# Side-chain changes in a minibinder against the penicillinase repressor

Target, the penicillinase repressor from Bacillota: MNKLTKRESDIMEVLWKNERDMSANDILQASEGMSIYTIQQVLQRLLAYGFIEVASIGKNKKSLMRLYRPAVSEMLYYSSFMSSKTTSELAVNFIEESEDLEILKQLEDLIKRKEKELKGRGE

Starting binder, 65 residues: SRVERELIQLAKETMENPVTLEGIAETRRLLEEAKRRGDKELAIFAAMLLIEMLEKFIEEQAENQ

Here is the predicted structure of the unmutated complex.
Amino acid sequence: MNKLTKRESDIMEVLWKNERDMSANDILQASEGMSIYTIQQVLQRLLAYGFIEVASIGKNKKSLMRLYRPAVSEMLYYSSFMSSKTTSELAVNFIEESEDLEILKQLEDLIKRKEKELKGRGE
Amino acid sequence: SRVERELIQLAKETMENPVTLEGIAETRRLLEEAKRRGDKELAIFAAMLLIEMLEKFIEEQAENQ
């Protein structure tokens, strides 16, 4: 999954924290240091990357406006950068398939192994 | 949820910063809390994050040798 730039991350954080579909102007009101033009450019990139989607078309008097929502959850985004190939593969399956208690058991066994490795073995 | 927000913050910090023992301990605490609450999805996320942090911490110690 693509690593977000600072501006892209700022906009995604607004969308993830606000539990509603948002227009570019809503995002402007919820953020700092970005012009509406910058926000619209970043939204186009996020659409192209598949991080967001147009949830609906809203109306404001005479104008139509897009309302956006995340297409990628915050947990899924951060899970995708876990560098262990085994952990990364489990992360994708977990978010999409979830509820497998066997996965948690396997992960806890691996945690115990790594904790022993970290402590250097004095046992 | 509060546990979810704290785990997301730890994941973000892990992507951007060296891993600390304090962060590992906090992630372990949050894993146990997620398990106590029966939040399986969150517990699995916390467990994967903890493994990532442990692997990075061990690797970073080797690089500083």

The site is largely helical. Binder helix 1 lies against target Tyr78, while helix 3 follows a hydrophobic strip from target Met75 and Met82 past Leu107 and Ile111 to Leu118. Charged target residues, including Glu13, Glu108, Lys114 and Glu115, border this surface.

Every verdict on binding is a prediction drawn from a modelled interface; neither structures nor outcomes are measured. Each variant is made from and compared with the incumbent, the best design so far, and its changes carry forward only if it takes that place.

## 1. Met48 to Lys

What happens when binder Met48 becomes Lys?

Prediction: Predicted affinity is about the same. Methionine on helix 3 nestles among target Met82, Leu90, Ala91, Phe94 and Leu107, whereas lysine keeps only Leu107. The contacts do not explain why this loss is tolerated.

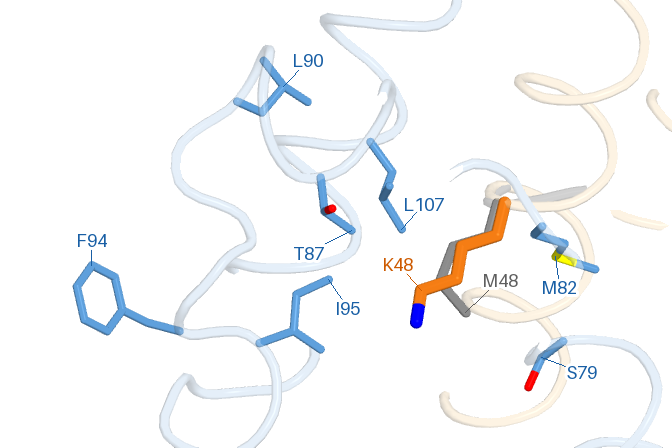
Met48 to Lys near target Met82, Phe94 and Leu107, with the old side chain gray, the new orange and target residues blue. In every panel, a dashed line is a polar contact in that particular model; the text goes by what most predictions agree on, which may be fewer bonds.

## 2. Phe45 to Ile

How does Ile compare with binder Phe45?

Prediction: It gives lower predicted affinity. The ring spans target Met75, Ser79 and Met82, but isoleucine reaches only Met75. Both are hydrophobic, so reach and shape probably matter here.

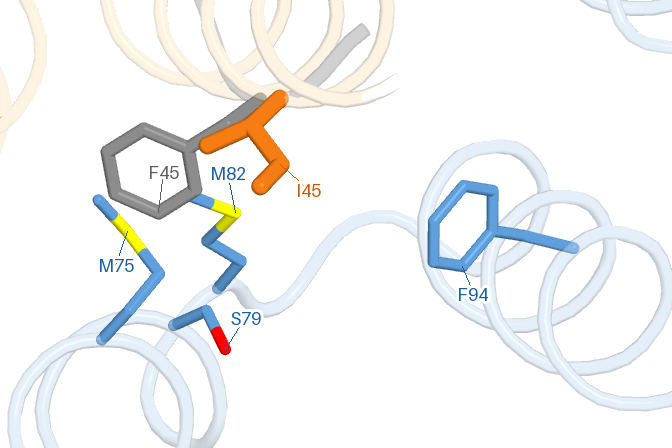
Phe45 to Ile beside target Met75, Ser79 and Met82.

## 3. Glu52 to Gln

What follows from changing binder Glu52 to Gln?

Prediction: Predicted affinity holds level. Hydrogen bonding to target Ser83 gives way to a bond with the backbone of target Phe81, and contact with target Met82 remains. The negative charge seems dispensable.

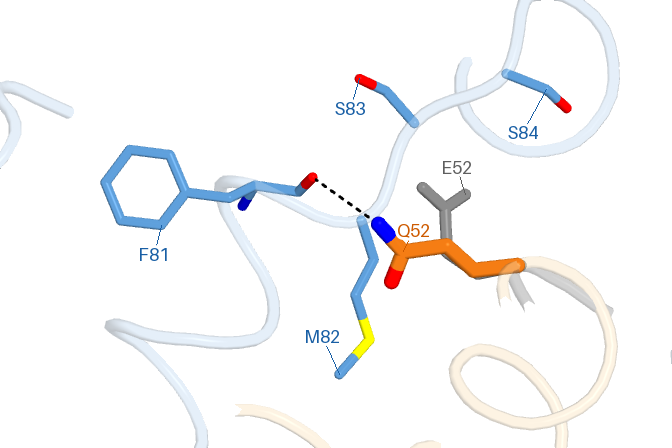
Glu52 to Gln beside target Phe81, Met82 and Ser83.

## 4. Lys12 to Leu

How does the binder fare with Lys12 changed to Leu?

Prediction: Its predicted affinity is lower. Lysine on helix 1 forms a salt bridge with target Glu13 and rests against target Tyr78. Leucine cannot pair with a charge, a plausible cause, though the variant cannot be placed reliably on the target.

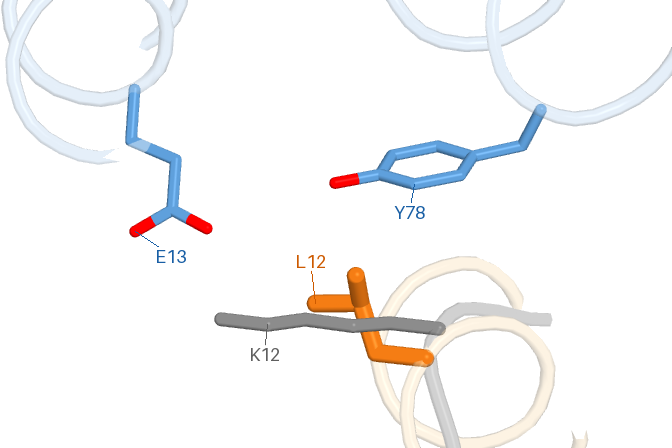
Lys12 to Leu with target Glu13 and Tyr78.

## 5. Ile51 to Trp

What does Trp do in place of binder Ile51?

Prediction: There is little change in predicted affinity. Tryptophan keeps target Leu110 and Ile111, gives up Leu107, reaches Thr86, Thr87 and Lys114, and hydrogen-bonds to Ser84. Packing also rearranges at binder Glu55 and Ile58, so gains and losses may cancel.

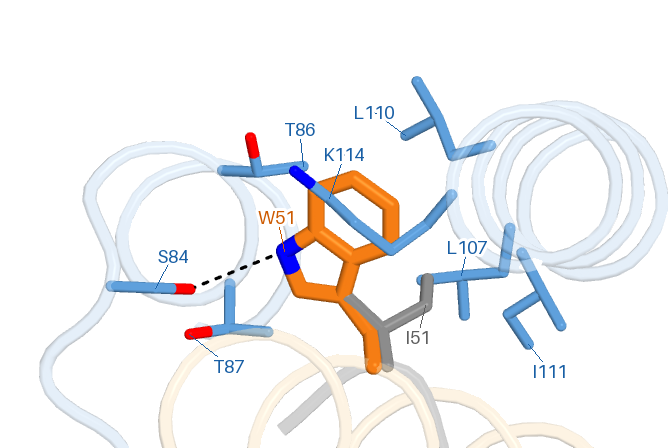
Ile51 to Trp among target Ser84, Thr87, Leu110 and Ile111.

## 6. Phe57 to Arg

What happens when binder Phe57 becomes Arg?

Prediction: Predicted affinity is higher, and this variant becomes the incumbent. Near the end of helix 3, arginine preserves the contact with target Leu118 and adds a salt bridge to target Glu123. Its hydrocarbon stem and charged tip probably suit this meeting of nonpolar and acidic surfaces.

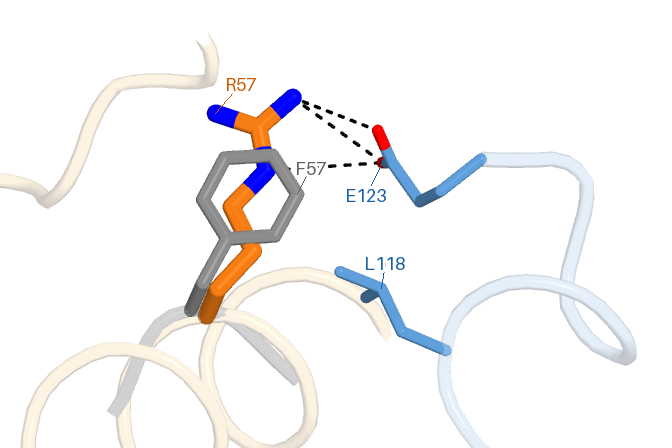
Phe57 to Arg beside target Leu118 and Glu123.

## 7. Lys40 to Asn and Ile44 to His

What comes of pairing Asn40 with His44 early in binder helix 3?

Prediction: The pair leaves predicted affinity about where it was. The incumbent's lysine lies against target Asp100, while asparagine only grazes target Leu101. Histidine retains isoleucine's contact with target Leu104 but not Ile103. This edge appears tolerant.

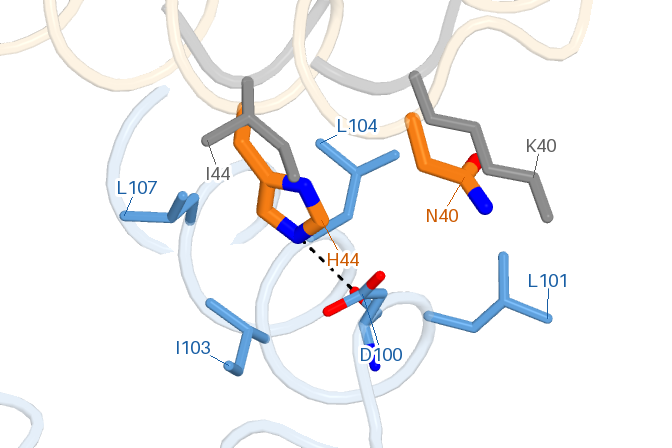
Lys40 to Asn and Ile44 to His near target Asp100, Leu101, Ile103 and Leu104.

## 8. Leu21 to Trp and Gln61 to Tyr

How does the binder respond to aromatic Trp21 and Tyr61?

Prediction: Lower predicted affinity results. Leucine on helix 2 hardly reaches the target, whereas tryptophan covers target Glu108, Ile111, Lys112 and Glu115. Tyrosine trades glutamine's hydrogen bond to target Glu123 for contact with Glu115 and Leu118. The binder shifts, and its Arg5 and Arg28 lose salt bridges to target Glu74 and Glu115, which may outweigh the added packing.

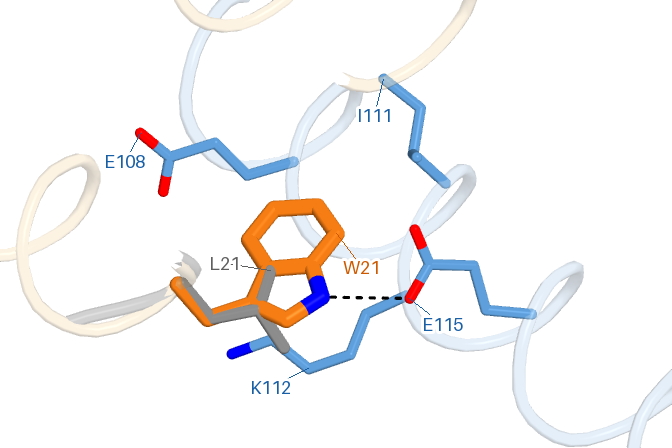
Leu21 to Trp near target Glu108, Ile111, Lys112 and Glu115, with the old binder overlaid on the new pose.

## 9. Phe45 to Gly

What if binder Phe45 becomes Gly?

Prediction: Predicted affinity is lower. Glycine scarcely meets target Met75 and Ser79 and loses Met82. As with isoleucine, the likely cost is leaving this patch uncovered, and glycine may also loosen the helix.

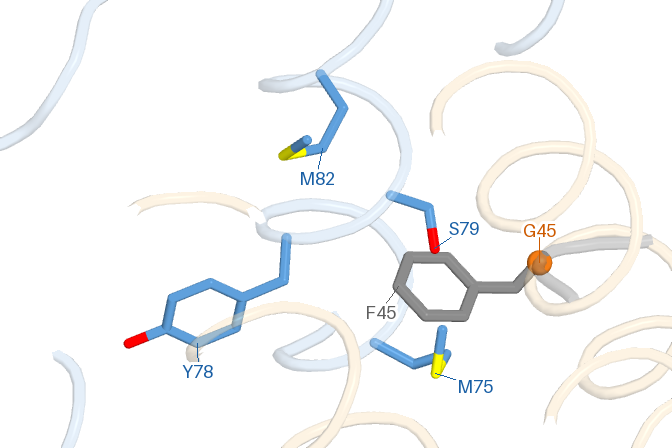
Phe45 to Gly beside target Met75, Tyr78, Ser79 and Met82.

## 10. Ala47 to Trp and Ile51 to Gln

What do Trp47 and Gln51 do midway along binder helix 3?

Prediction: Together they lower predicted affinity. Tryptophan extends alanine's contact with target Leu107 to Thr87, Leu110 and Ile111, but glutamine keeps only target Ile111, and binder Ala43, Ile44 and Met48 each lose some contact. Crowding or added polarity could be responsible.

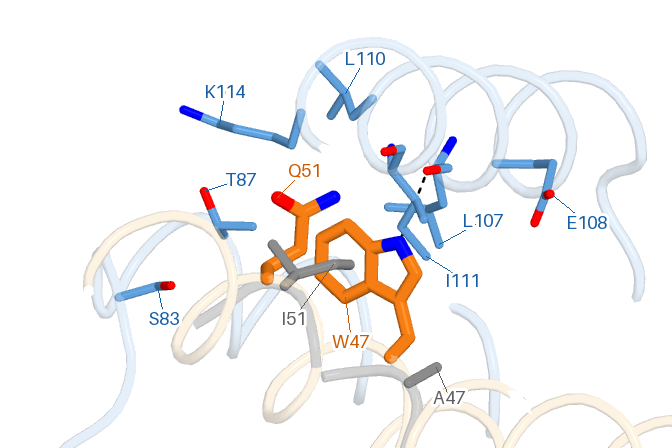
Ala47 to Trp and Ile51 to Gln near target Thr87, Leu107, Leu110 and Ile111.

## 11. Ile8 to Trp and Phe45 to Tyr

How does a binder carrying Trp8 and Tyr45 compare?

Prediction: Its predicted affinity is far lower. Tryptophan hydrogen-bonds to target Glu74 but loses isoleucine's contact with target Met75. Tyrosine keeps target Met75 and loses Ser79 and Met82, while binder Lys12 leaves target Tyr78. The larger groups may compete for one patch, though neither change is tested alone.

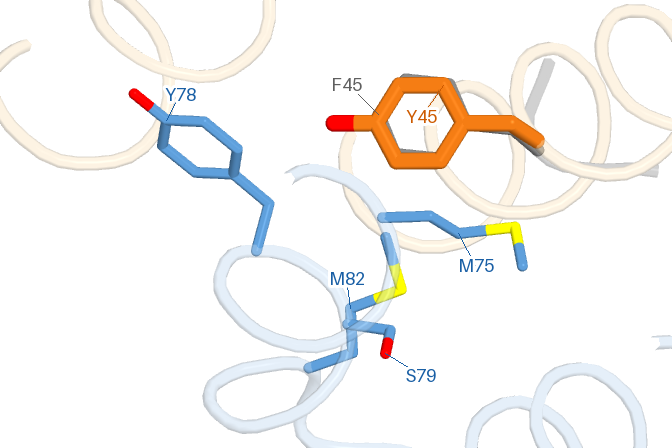
Phe45 to Tyr beside target Met75, Tyr78, Ser79 and Met82.

## 12. Glu41 to Tyr and Ala47 to Arg

What is the effect of Tyr41 with Arg47 in the binder?

Prediction: Predicted affinity is much lower. The original residues touch target Met75 and Leu107 respectively, and the variant has no dependable modelled placement. A long, charged arginine facing the hydrophobic strip is a reasonable suspect, but tyrosine may contribute.

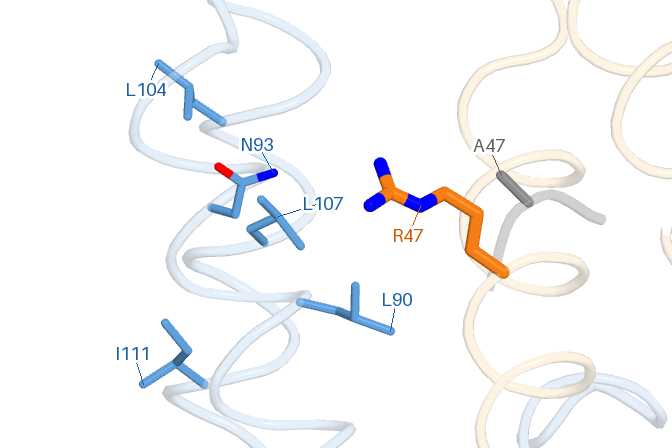
Ala47 to Arg with target Leu104, Leu107 and Ile111.

## 13. Leu50 to Met

How does Met compare with binder Leu50?

Prediction: The two give similar predicted affinity. Each rests on target Ile111, suggesting that either medium-sized hydrophobic side chain serves.

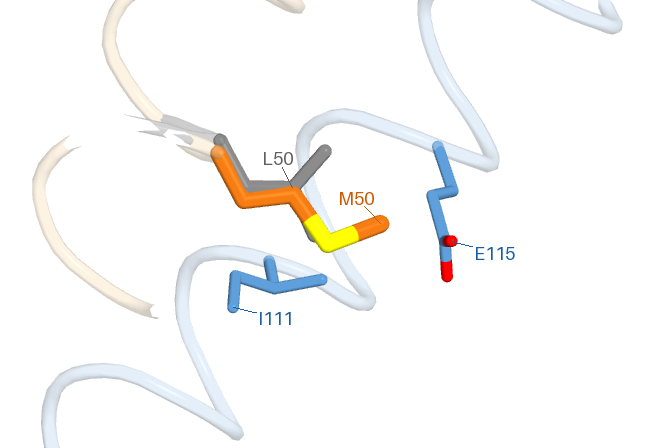
Leu50 to Met beside target Ile111 and Glu115.

## 14. Arg57 to Pro and Ile58 to Val

What follows from placing Pro57 and Val58 in binder helix 3?

Prediction: The variant has lower predicted affinity. Proline gives up target Leu118 and the salt bridge to target Glu123, while valine keeps isoleucine's partners and adds a backbone hydrogen bond to target Arg121. The binder also shifts, perhaps because proline distorts the helix.

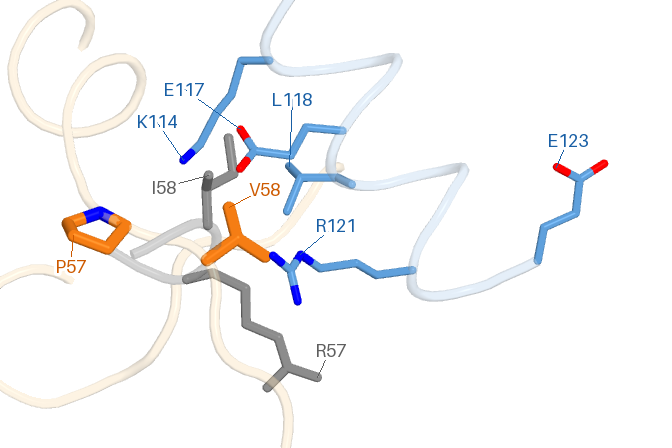
Arg57 to Pro and Ile58 to Val near target Leu118, Arg121 and Glu123.

## 15. Ile8 to Phe

What if binder Ile8 becomes Phe?

Prediction: Higher predicted affinity makes this the incumbent, with Arg57 retained. Phenylalanine meets the same target residues as isoleucine, Glu74, Met75 and Tyr78, and binder Met15 now reaches target Lys3. The flat ring may fit this surface more closely, keeping the Met75 contact absent from the Trp8 variant.

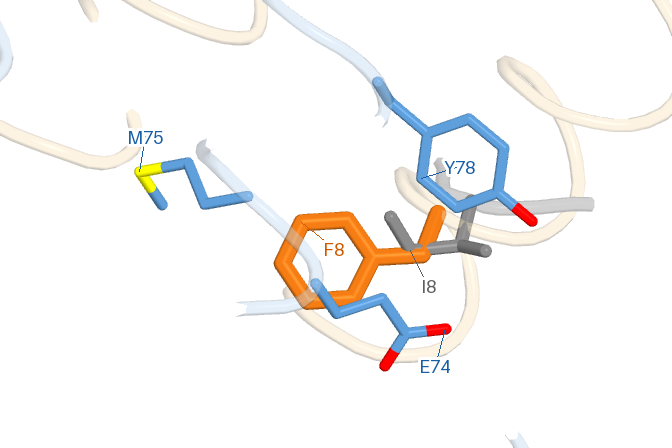
Ile8 to Phe beside target Glu74, Met75 and Tyr78.

## 16. Ala11 to Gly and Arg28 to Lys

How does the binder fare with Gly11 and Lys28?

Prediction: Predicted affinity comes out lower. Glycine nearly loses alanine's contact with target Tyr78, while lysine on helix 2 preserves the salt bridge to target Glu115. The missing methyl group is the likelier cause, although the changes are not separated.

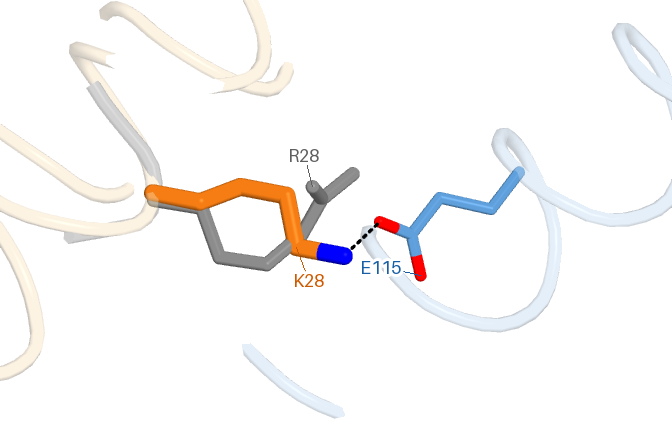
Arg28 to Lys beside target Glu115.

## 17. Lys12 to Trp

What does Trp do in place of binder Lys12?

Prediction: It lowers predicted affinity. Tryptophan still lies against target Tyr78 but forfeits the salt bridge to target Glu13, and a new one between binder Glu16 and target Lys3 apparently does not compensate. Taken with the leucine variant, this suggests that the positive charge matters.

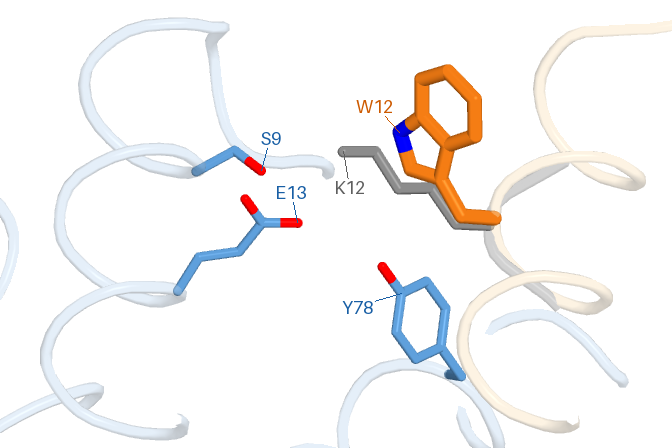
Lys12 to Trp near target Ser9, Glu13 and Tyr78.

## 18. Glu41 to Gln and Glu52 to His

What comes of combining binder Gln41 and His52?

Prediction: Predicted affinity is higher, and both changes join the incumbent. Glutamine keeps target Met75 and adds Phe94; histidine keeps target Met82 but loses the hydrogen bond to the Ser83 backbone. Removing charge beside hydrophobic surface may help, yet Glu52 to Gln made little difference earlier, so neutralizing position 52 is not a sufficient explanation. Neither change can take sole credit.

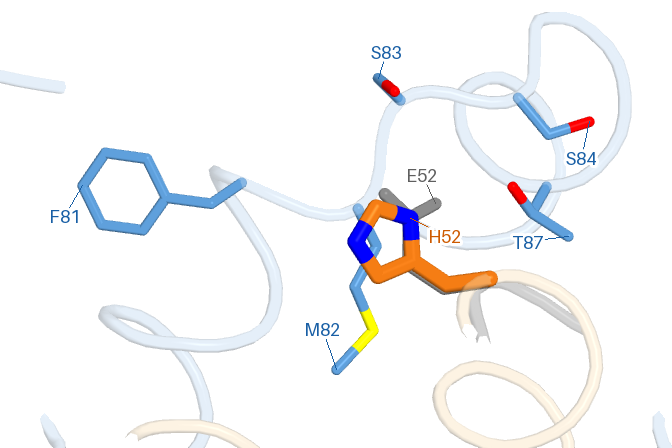
Glu52 to His near target Phe81, Met82 and Ser83.

## What this target wants

The best design combines Ile8 to Phe, Glu41 to Gln, Glu52 to His and Phe57 to Arg. Its predicted affinity is far higher than the start's, and its interface is modelled with confidence.

Final binder: SRVERELFQLAKETMENPVTLEGIAETRRLLEEAKRRGDKQLAIFAAMLLIHMLEKRIEEQAENQ

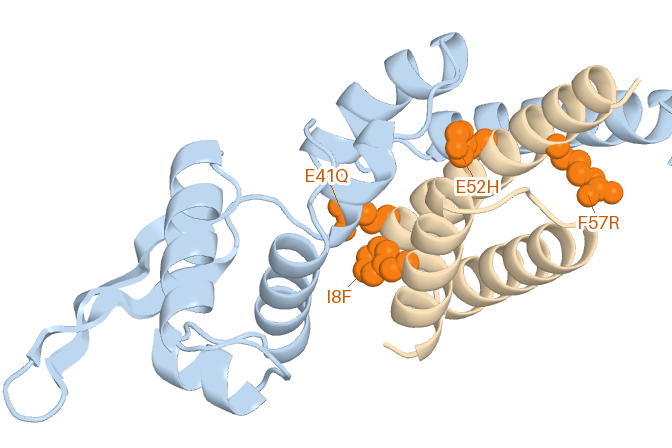
The final complex, with the target pale blue, the binder pale orange and side chains that differ from the start as orange spheres.

Around target Met75 and Tyr78, the predictions favor phenylalanine at binder positions 8 and 45, probably with alanine at 11. Along the hydrophobic strip, they lean toward a small binder residue at 47 and a hydrophobic one at 51. At either end they favor positive charge, with binder Lys12 facing target Glu13 and binder Arg57 facing target Glu123. Binder Gln41 and His52 are favored as a pair, while positions 40, 44, 48 and 50 tolerate the changes tried.

The predictions argue against shrinking binder Phe45 or making Lys12 hydrophobic. Less certainly, since these changes come in pairs, they disfavor bulk at 47, proline at 57, Trp8 with Tyr45, and Trp21 with Tyr61.